Refining a nanobody against a Polaribacter DUF4402 protein

The starting design is a nanobody of 117 residues with no reliably predicted position on its target, a DUF4402 domain-containing protein from Polaribacter. All structures and outcomes described here are computed, and none is measured.

The target sequence is: MKSLYKYDTYIKLLFLVALCYTKKTSGQPPVLPQRAITVYASQNLNFGLFYDSDGSGGSVTLDSQGNRTVTGTINTLPSYPGTPALFEIKLCQGRAITISYQPTSILTAANGDEIILEIGPTQKGGNGAVFATENNCNFITILRVGGTLIIPPNTKAGIFSGDFEISFDQQ

The starting nanobody is: QVQLQESGGGLVQPGGSLRLSCAASGSINDGNIVGWYRQAPGKQREPVAISFSEDEIKYAEPVKGRFTISRDNAQNKVYLQMNSLKPEDTAVYYCWLFNLKALEESWGQGTQVTVSS

A model of the two together, with the target as the first chain:
Amino acid sequence: MKSLYKYDTYIKLLFLVALCYTKKTSGQPPVLPQRAITVYASQNLNFGLFYDSDGSGGSVTLDSQGNRTVTGTINTLPSYPGTPALFEIKLCQGRAITISYQPTSILTAANGDEIILEIGPTQKGGNGAVFATENNCNFITILRVGGTLIIPPNTKAGIFSGDFEISFDQQ
Amino acid sequence: QVQLQESGGGLVQPGGSLRLSCAASGSINDGNIVGWYRQAPGKQREPVAISFSEDEIKYAEPVKGRFTISRDNAQNKVYLQMNSLKPEDTAVYYCWLFNLKALEESWGQGTQVTVSS
């Protein structure tokens, strides 16, 4: 399932069905933790509109609640805000979930300029965080994911896009 | 700072069409992002259609396929063609411009669009 991020971040979702490792040396029945995890990306990671007032570079951090903070000579336009990524996670048999992701990705503009995206932290913590889910199939857990853009000096105006992958492993 | 003047709003029945026009006091062709926002009663102002360049346009999901933004660079005008209007399109519509060279944002005064039977 792919999610499109307005102003240009795409997510590739990886579903991992964690199989319990059993070594069949005793004939014990295998335990199959066939816990279908369903993840739907319902909102793109989008940093909104921002500019560099003198070209010195800096950063834009979008937290998991959608608030932007900046460093360097970067400024945001409040009229065009950002949004965190939203994932809707459903487990029919409530357990713990481990979040994993590559910590950085590259966003690219048409002119070949690049900026670095640092993923997270998520609302549930950083890379490798573990959180419990509801112990029934009728609840959807919402995960909000923010990030930080690292913007080099002399980056030209453009629309920057890319993708990142986030993995959810049930315990 | 560029001044923006909207026109073309009014009362229209559901399913009707309107064309909004925005006259700019300066060039829109020289490194400007242009667009349309709207604000319904009791709601926050939201983007409707943004033209980042002549080739890069983004529409809000509720208006995709119904609204079309266009530019007339020779006359320094921005248009919003609104088709298949619905009551939920009722709002004050604002022309918006961001000048990439001056790093300045400009807003029009707004024009009321009312869609009711």

Residues are numbered sequentially along each chain, without antibody conventions, and CDR1 to CDR3 are the nanobody's binding loops. Each candidate is built on the best design so far, the incumbent, and compared with it.

The first candidate changes asparagine 99 to serine and leucine 100 to isoleucine, both in CDR3. The predicted change in binding is essentially none. Neither new side chain keeps a steady hold on the target, and the starting design remains the incumbent.

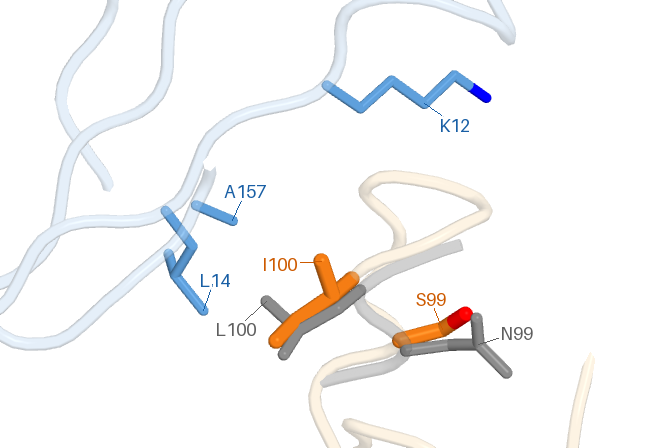
Asparagine 99 to serine and leucine 100 to isoleucine, with old side chains gray, new ones orange, and target Lys12, Leu14 and Ala157 blue. Here and below, any dashes link polar atoms that lie close in one sampled model; only those that persist from model to model count as bonds in the text.

In CDR2, isoleucine 50 to arginine is paired with phenylalanine 52 to leucine. Our model estimates that this diminishes binding. Adding a charge and removing a ring leaves the nanobody unplaced, so there are no contacts to explain the decline.

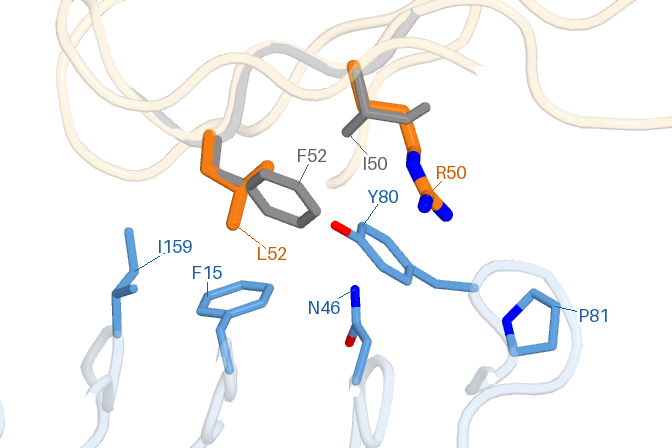
Isoleucine 50 to arginine and phenylalanine 52 to leucine, with target Phe15, Tyr80 and Ile159.

With phenylalanine 98 to tyrosine and glutamate 105 to aspartate in CDR3, interaction with the target is predicted to be disfavoured. These conservative substitutions add a hydroxyl and shorten an acid, and still yield no dependable complex.

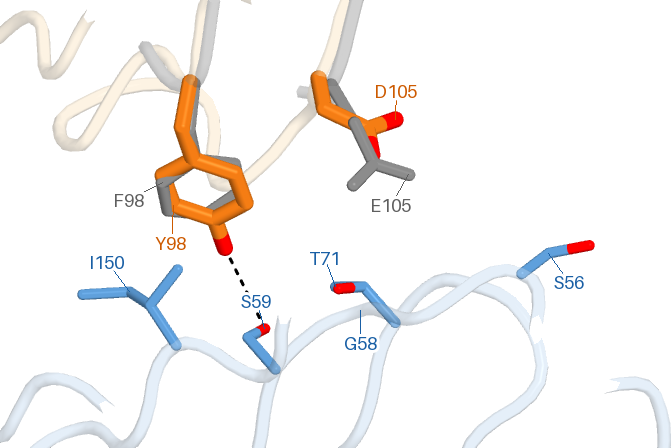
Phenylalanine 98 to tyrosine and glutamate 105 to aspartate, with target Ser56, Thr71 and Ile150.

For isoleucine 33 to glutamate in CDR1 and leucine 103 to serine in CDR3, the computed change in binding is a decrease. Two hydrophobic side chains become polar, but without a settled pose the cause stays open.

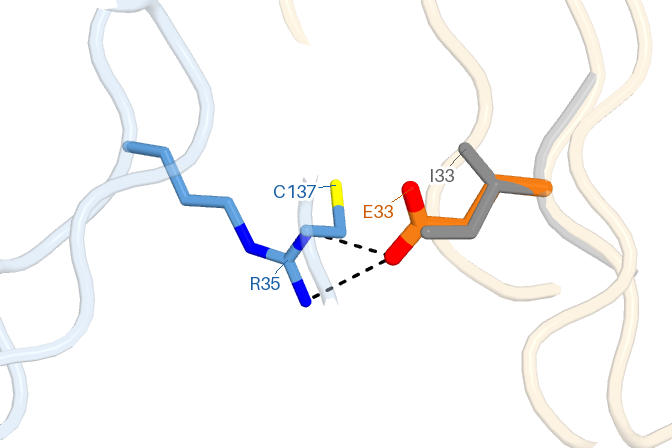
Isoleucine 33 to glutamate, with target Arg35 and Cys137.

Next come phenylalanine 52 to arginine in CDR2 and leucine 100 to valine in CDR3, which the model estimates to weaken binding. A ring gives way to a charge and an aliphatic side chain shrinks, while the placement remains too uncertain to interpret.

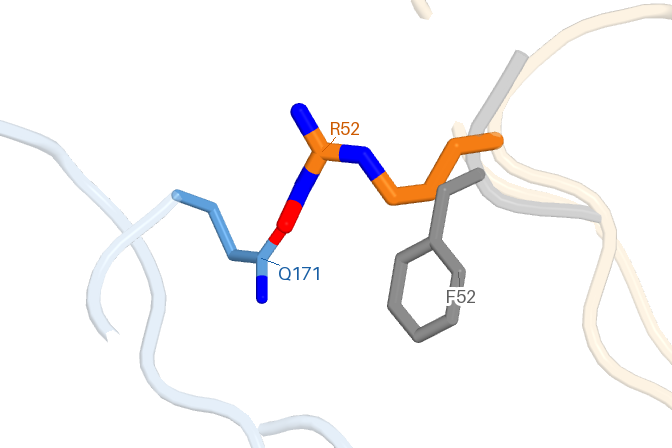
Phenylalanine 52 to arginine, with target Gln171.

Under isoleucine 50 to leucine in CDR2 and tryptophan 96 to isoleucine in CDR3, the interaction is expected to be disfavoured. Both positions stay hydrophobic, and again no trustworthy interface emerges. The starting design is still the incumbent.

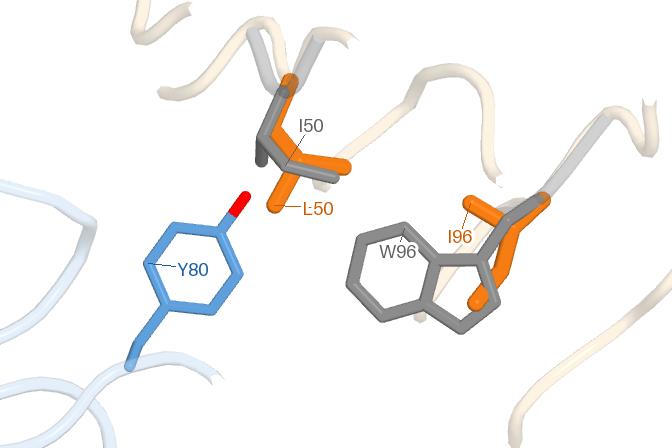
Isoleucine 50 to leucine and tryptophan 96 to isoleucine, with target Tyr80.

For lysine 58 to leucine in CDR2 and leucine 100 to phenylalanine in CDR3, the predicted change in binding is a large increase. The nanobody now takes a defined position, with its Leu58 against target Tyr80, while its Phe100 finds no lasting partner. Leucine can be buried beside a ring without the cost of stripping water from a charge, which plausibly explains the gain, although the pairing prevents crediting either substitution alone. Both are carried forward in the new incumbent.

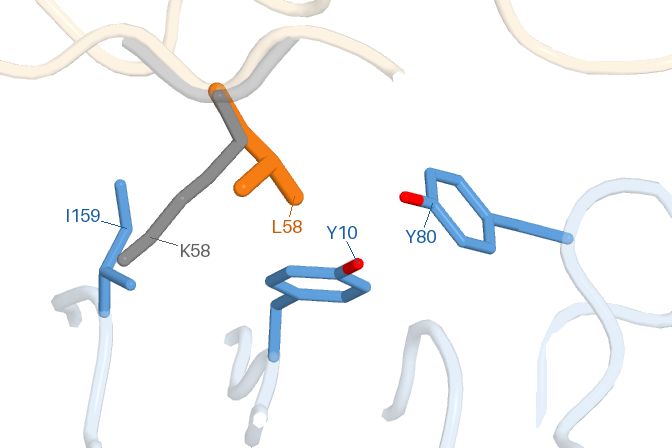
Lysine 58 to leucine, with target Tyr10, Tyr80 and Ile159.

Isoleucine 33 to valine in CDR1 is then combined with phenylalanine 52 to isoleucine in CDR2. Our model estimates that this boosts binding. Ile33 has no consistent contact, whereas Val33 rests on target Phe15. Phe52 lies against target Leu49 and Ile159, and Ile52 keeps Ile159 while exchanging Leu49 for Phe15. The pose shifts, and binder Glu56 loses its contact with target Gly158. The smaller branched side chains may make room for the Phe15 ring to settle against both loops. This candidate becomes the incumbent.

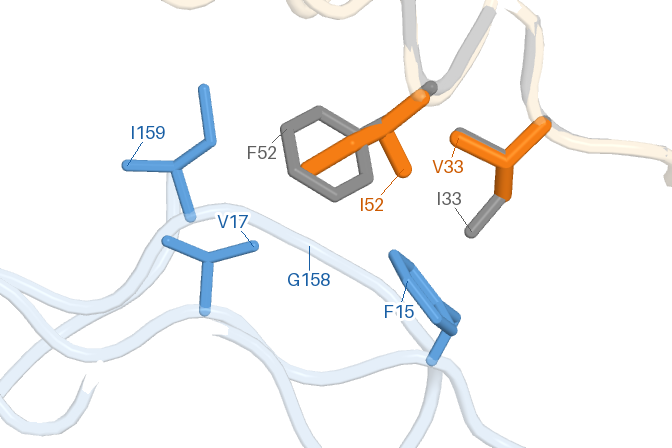
Isoleucine 33 to valine and phenylalanine 52 to isoleucine, with target Phe15, Val17, Gly158 and Ile159.

With isoleucine 57 to valine in CDR2 and phenylalanine 100 to isoleucine in CDR3, the interaction is predicted to be about unaffected. Position 57 only grazes target Ile159 in either form, while position 100 moves from target Ile11 to Lys6 and Asp8. As the nanobody shifts, its Glu56 meets target Gly158 and its Leu58 meets target Lys12. The new arrangement brings no clear advantage, so the incumbent stays.

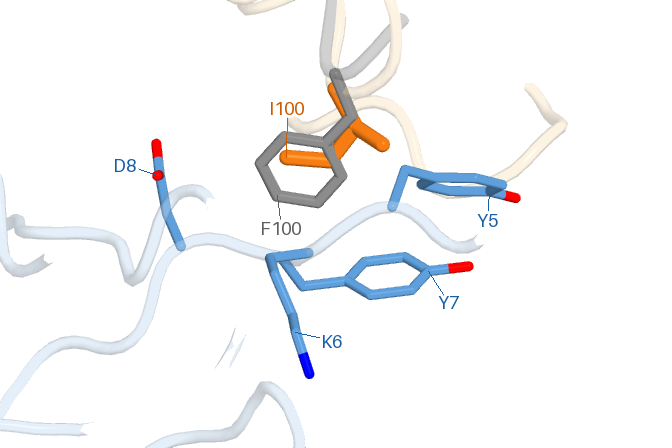
Phenylalanine 100 to isoleucine, with target Tyr5, Lys6, Tyr7 and Asp8.

For aspartate 30 to serine and glycine 31 to aspartate in CDR1, the computed change in binding is negligible. Neither position engages the target steadily before or after, which probably explains why moving the charge matters so little. The pair is not kept.

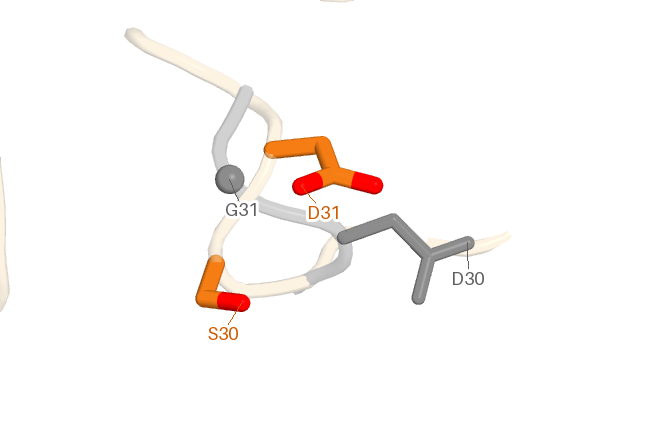
Aspartate 30 to serine and glycine 31 to aspartate, with no target residue near enough to draw.

The model estimates that leucine 58 to glutamine in CDR2, with phenylalanine 98 to threonine in CDR3, greatly diminishes binding. In the incumbent, Leu58 sits against target Val17 and Ile159, and Phe98 against target Tyr51 and Leu77. The candidate has no reliable pose, presumably because polar replacements suit these hydrophobic strand residues poorly.

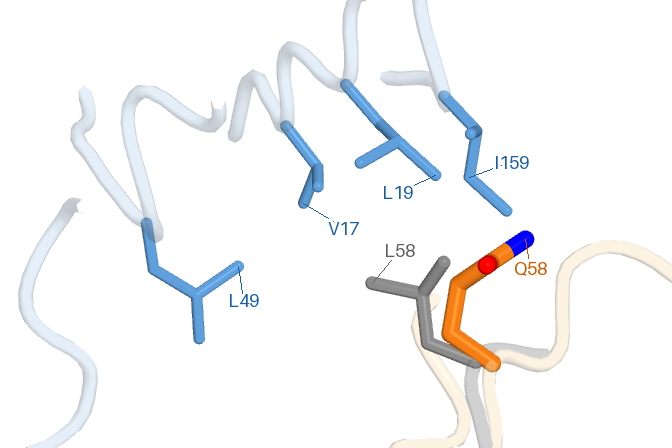
Leucine 58 to glutamine, laid onto the incumbent's pose, with target Val17, Leu49 and Ile159.

Under tryptophan 96 to methionine and leucine 103 to isoleucine in CDR3, the interaction is expected to be strongly disfavoured. Trp96 brushes target Leu49, Leu77 and Ser79, and Met96 sustains none of these contacts. Position 103 keeps target Tyr51, and binder Tyr37 gains a hydrogen bond to the backbone of target Ser79. Lost bulk or altered branching may matter, but the contacts do not account for so large a drop.

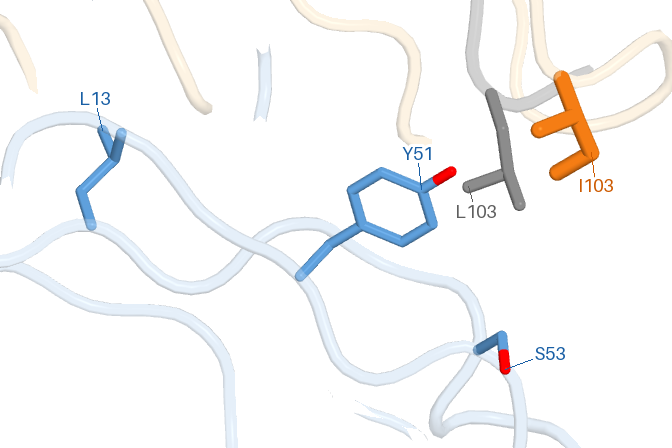
Leucine 103 to isoleucine, with target Leu13, Tyr51 and Ser53.

For phenylalanine 98 to tryptophan and phenylalanine 100 to leucine in CDR3, the predicted change in binding is a large decrease. The incumbent's Phe98 meets target Tyr51 and Leu77, and its Phe100 meets target Ile11, whereas the candidate cannot be placed with confidence. Both replacements are hydrophobic, so shape seems to count too, and tryptophan may be too big for this spot.

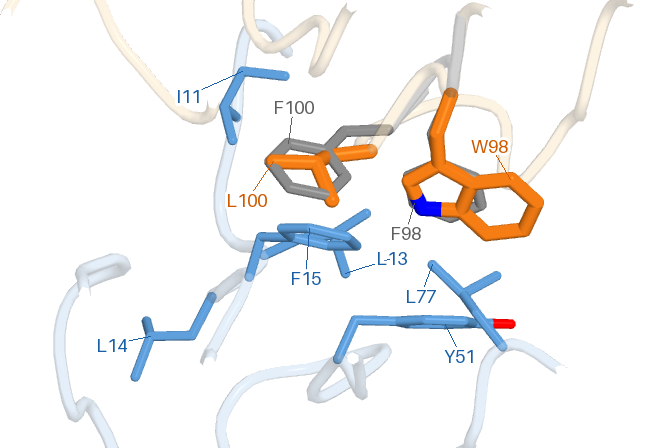
Phenylalanine 98 to tryptophan and phenylalanine 100 to leucine, laid onto the incumbent's pose, with target Ile11, Tyr51 and Leu77.

Our model estimates that isoleucine 52 to valine in CDR2, with phenylalanine 100 to serine in CDR3, reduces binding. Val52 retains target Ile159 but loses Phe15, and Ser100 gives up target Ile11. The nanobody shifts, and its Tyr37 gains a hydrogen bond to the backbone of target Ser79, apparently too little to repay the lost nonpolar contact.

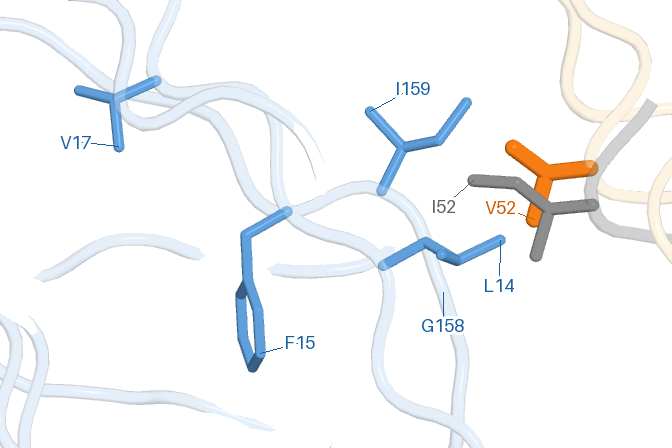
Isoleucine 52 to valine, with target Phe15, Val17 and Ile159.

With isoleucine 57 to tryptophan and leucine 58 to tryptophan in CDR2, the interaction is predicted to be heavily disfavoured. Position 57 still only skims target Ile159, while position 58 keeps Ile159 and trades target Val17 for Tyr80. Binder Ile52 and Glu56 gain contact with target Gly158, and binder Trp96 with target Leu49. Added contacts evidently need not mean a better fit, and crowding by the large rings is only a guess at the cause.

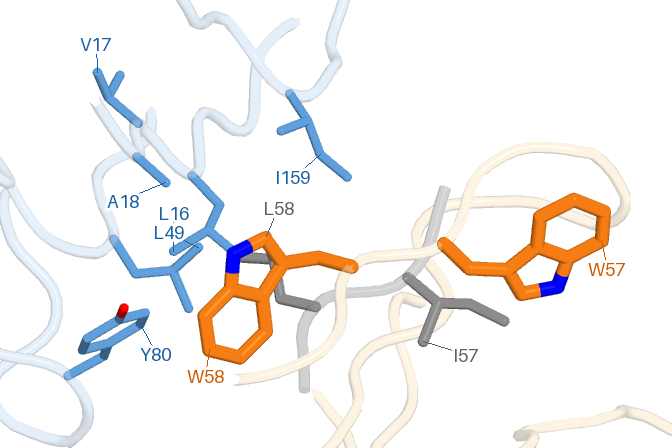
Isoleucine 57 to tryptophan and leucine 58 to tryptophan, with target Val17, Tyr80 and Ile159.

For leucine 103 to histidine and glutamate 105 to lysine in CDR3, the computed change in binding is a steep decrease. The incumbent's Leu103 leans on target Tyr51, while its Glu105 lies along target Leu77 and hydrogen bonds to target Ser79. The candidate has no settled pose. Histidine is more polar than leucine, and charged lysine cannot accept a hydrogen bond as glutamate can, so either could be responsible.

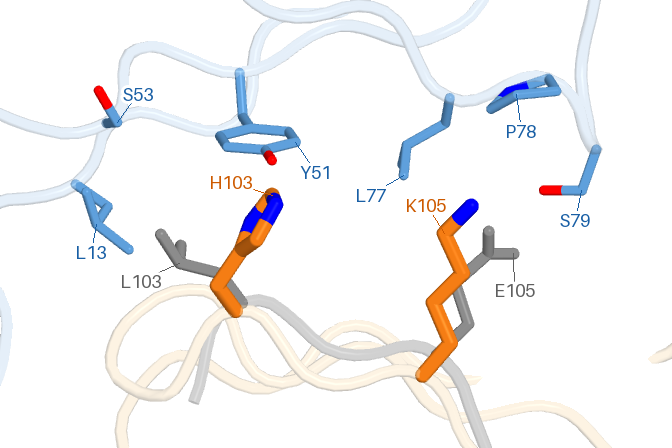
Leucine 103 to histidine and glutamate 105 to lysine, laid onto the incumbent's pose, with target Tyr51, Leu77 and Ser79.

The model estimates that leucine 58 to asparagine in CDR2, with leucine 103 to asparagine in CDR3, sharply diminishes binding. The leucines cover target Val17, Ile159 and Tyr51, and without them no dependable complex is found. Asparagine resembles leucine in shape, which points to polarity as the likely problem.

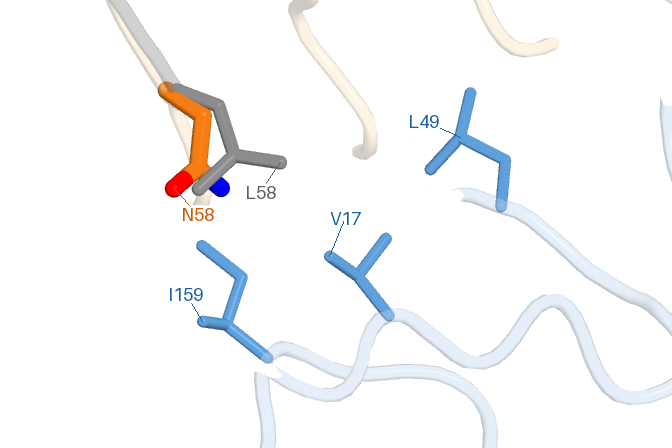
Leucine 58 to asparagine, laid onto the incumbent's pose, with target Val17, Leu49 and Ile159.

Under glycine 31 to serine in CDR1 and leucine 58 to isoleucine in CDR2, the interaction is expected to be largely unaffected. Position 31 still lacks a steady partner. In a shifted pose, Ile58 keeps target Ile159 and exchanges Val17 for Phe15, suggesting that a similar aliphatic side chain can serve here. The incumbent stays.

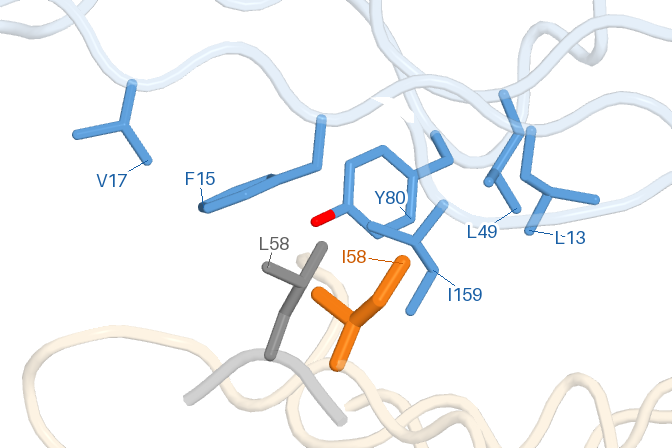
Leucine 58 to isoleucine, with target Phe15, Val17, Tyr80 and Ile159.

The best design overall is the eighth candidate, carrying isoleucine 33 to valine, phenylalanine 52 to isoleucine, lysine 58 to leucine and leucine 100 to phenylalanine. It is predicted to bind far better than the start, and its interface is modelled with moderate confidence.

Its sequence is: QVQLQESGGGLVQPGGSLRLSCAASGSINDGNVVGWYRQAPGKQREPVAISISEDEILYAEPVKGRFTISRDNAQNKVYLQMNSLKPEDTAVYYCWLFNFKALEESWGQGTQVTVSS

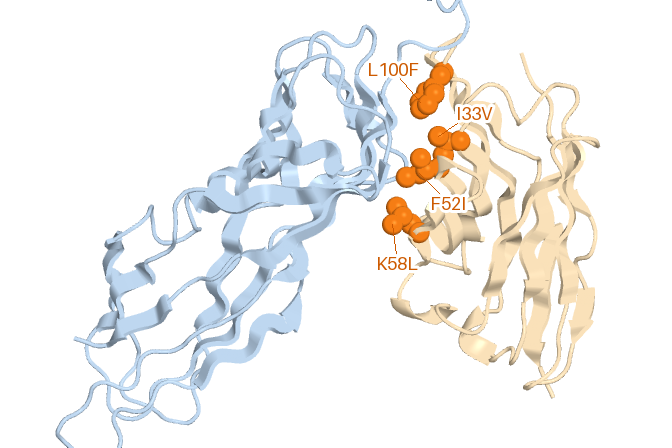
The whole final complex, with the target pale blue, the nanobody pale orange and the substituted side chains as orange spheres.

Against this target, the predictions favour medium-sized, branched hydrophobic side chains at binder positions 33, 52 and 58, covering target Phe15, Val17 and Ile159, with leucine or isoleucine at 58. In CDR3 they favour keeping Phe98 and Leu103 on the patch formed by target Tyr51 and Leu77, with binder Trp96 nearby and Glu105 hydrogen bonding to target Ser79. Binder Phe100 reaches target Ile11, though isoleucine appears tolerated in its place.

Around these, binder Tyr37 and Trp107 meet target Ser79, binder Pro47 and Ile50 rest on target Tyr80, and binder Glu56 hydrogen bonds to the backbone of target Ile159. Binder positions 30 and 31 seem to matter little. Since every substitution comes in a pair, each preference is an inference, but the predictions argue against polar replacements at the hydrophobic contacts, tryptophan at 57, 58 or 98, and a reversed charge at 105.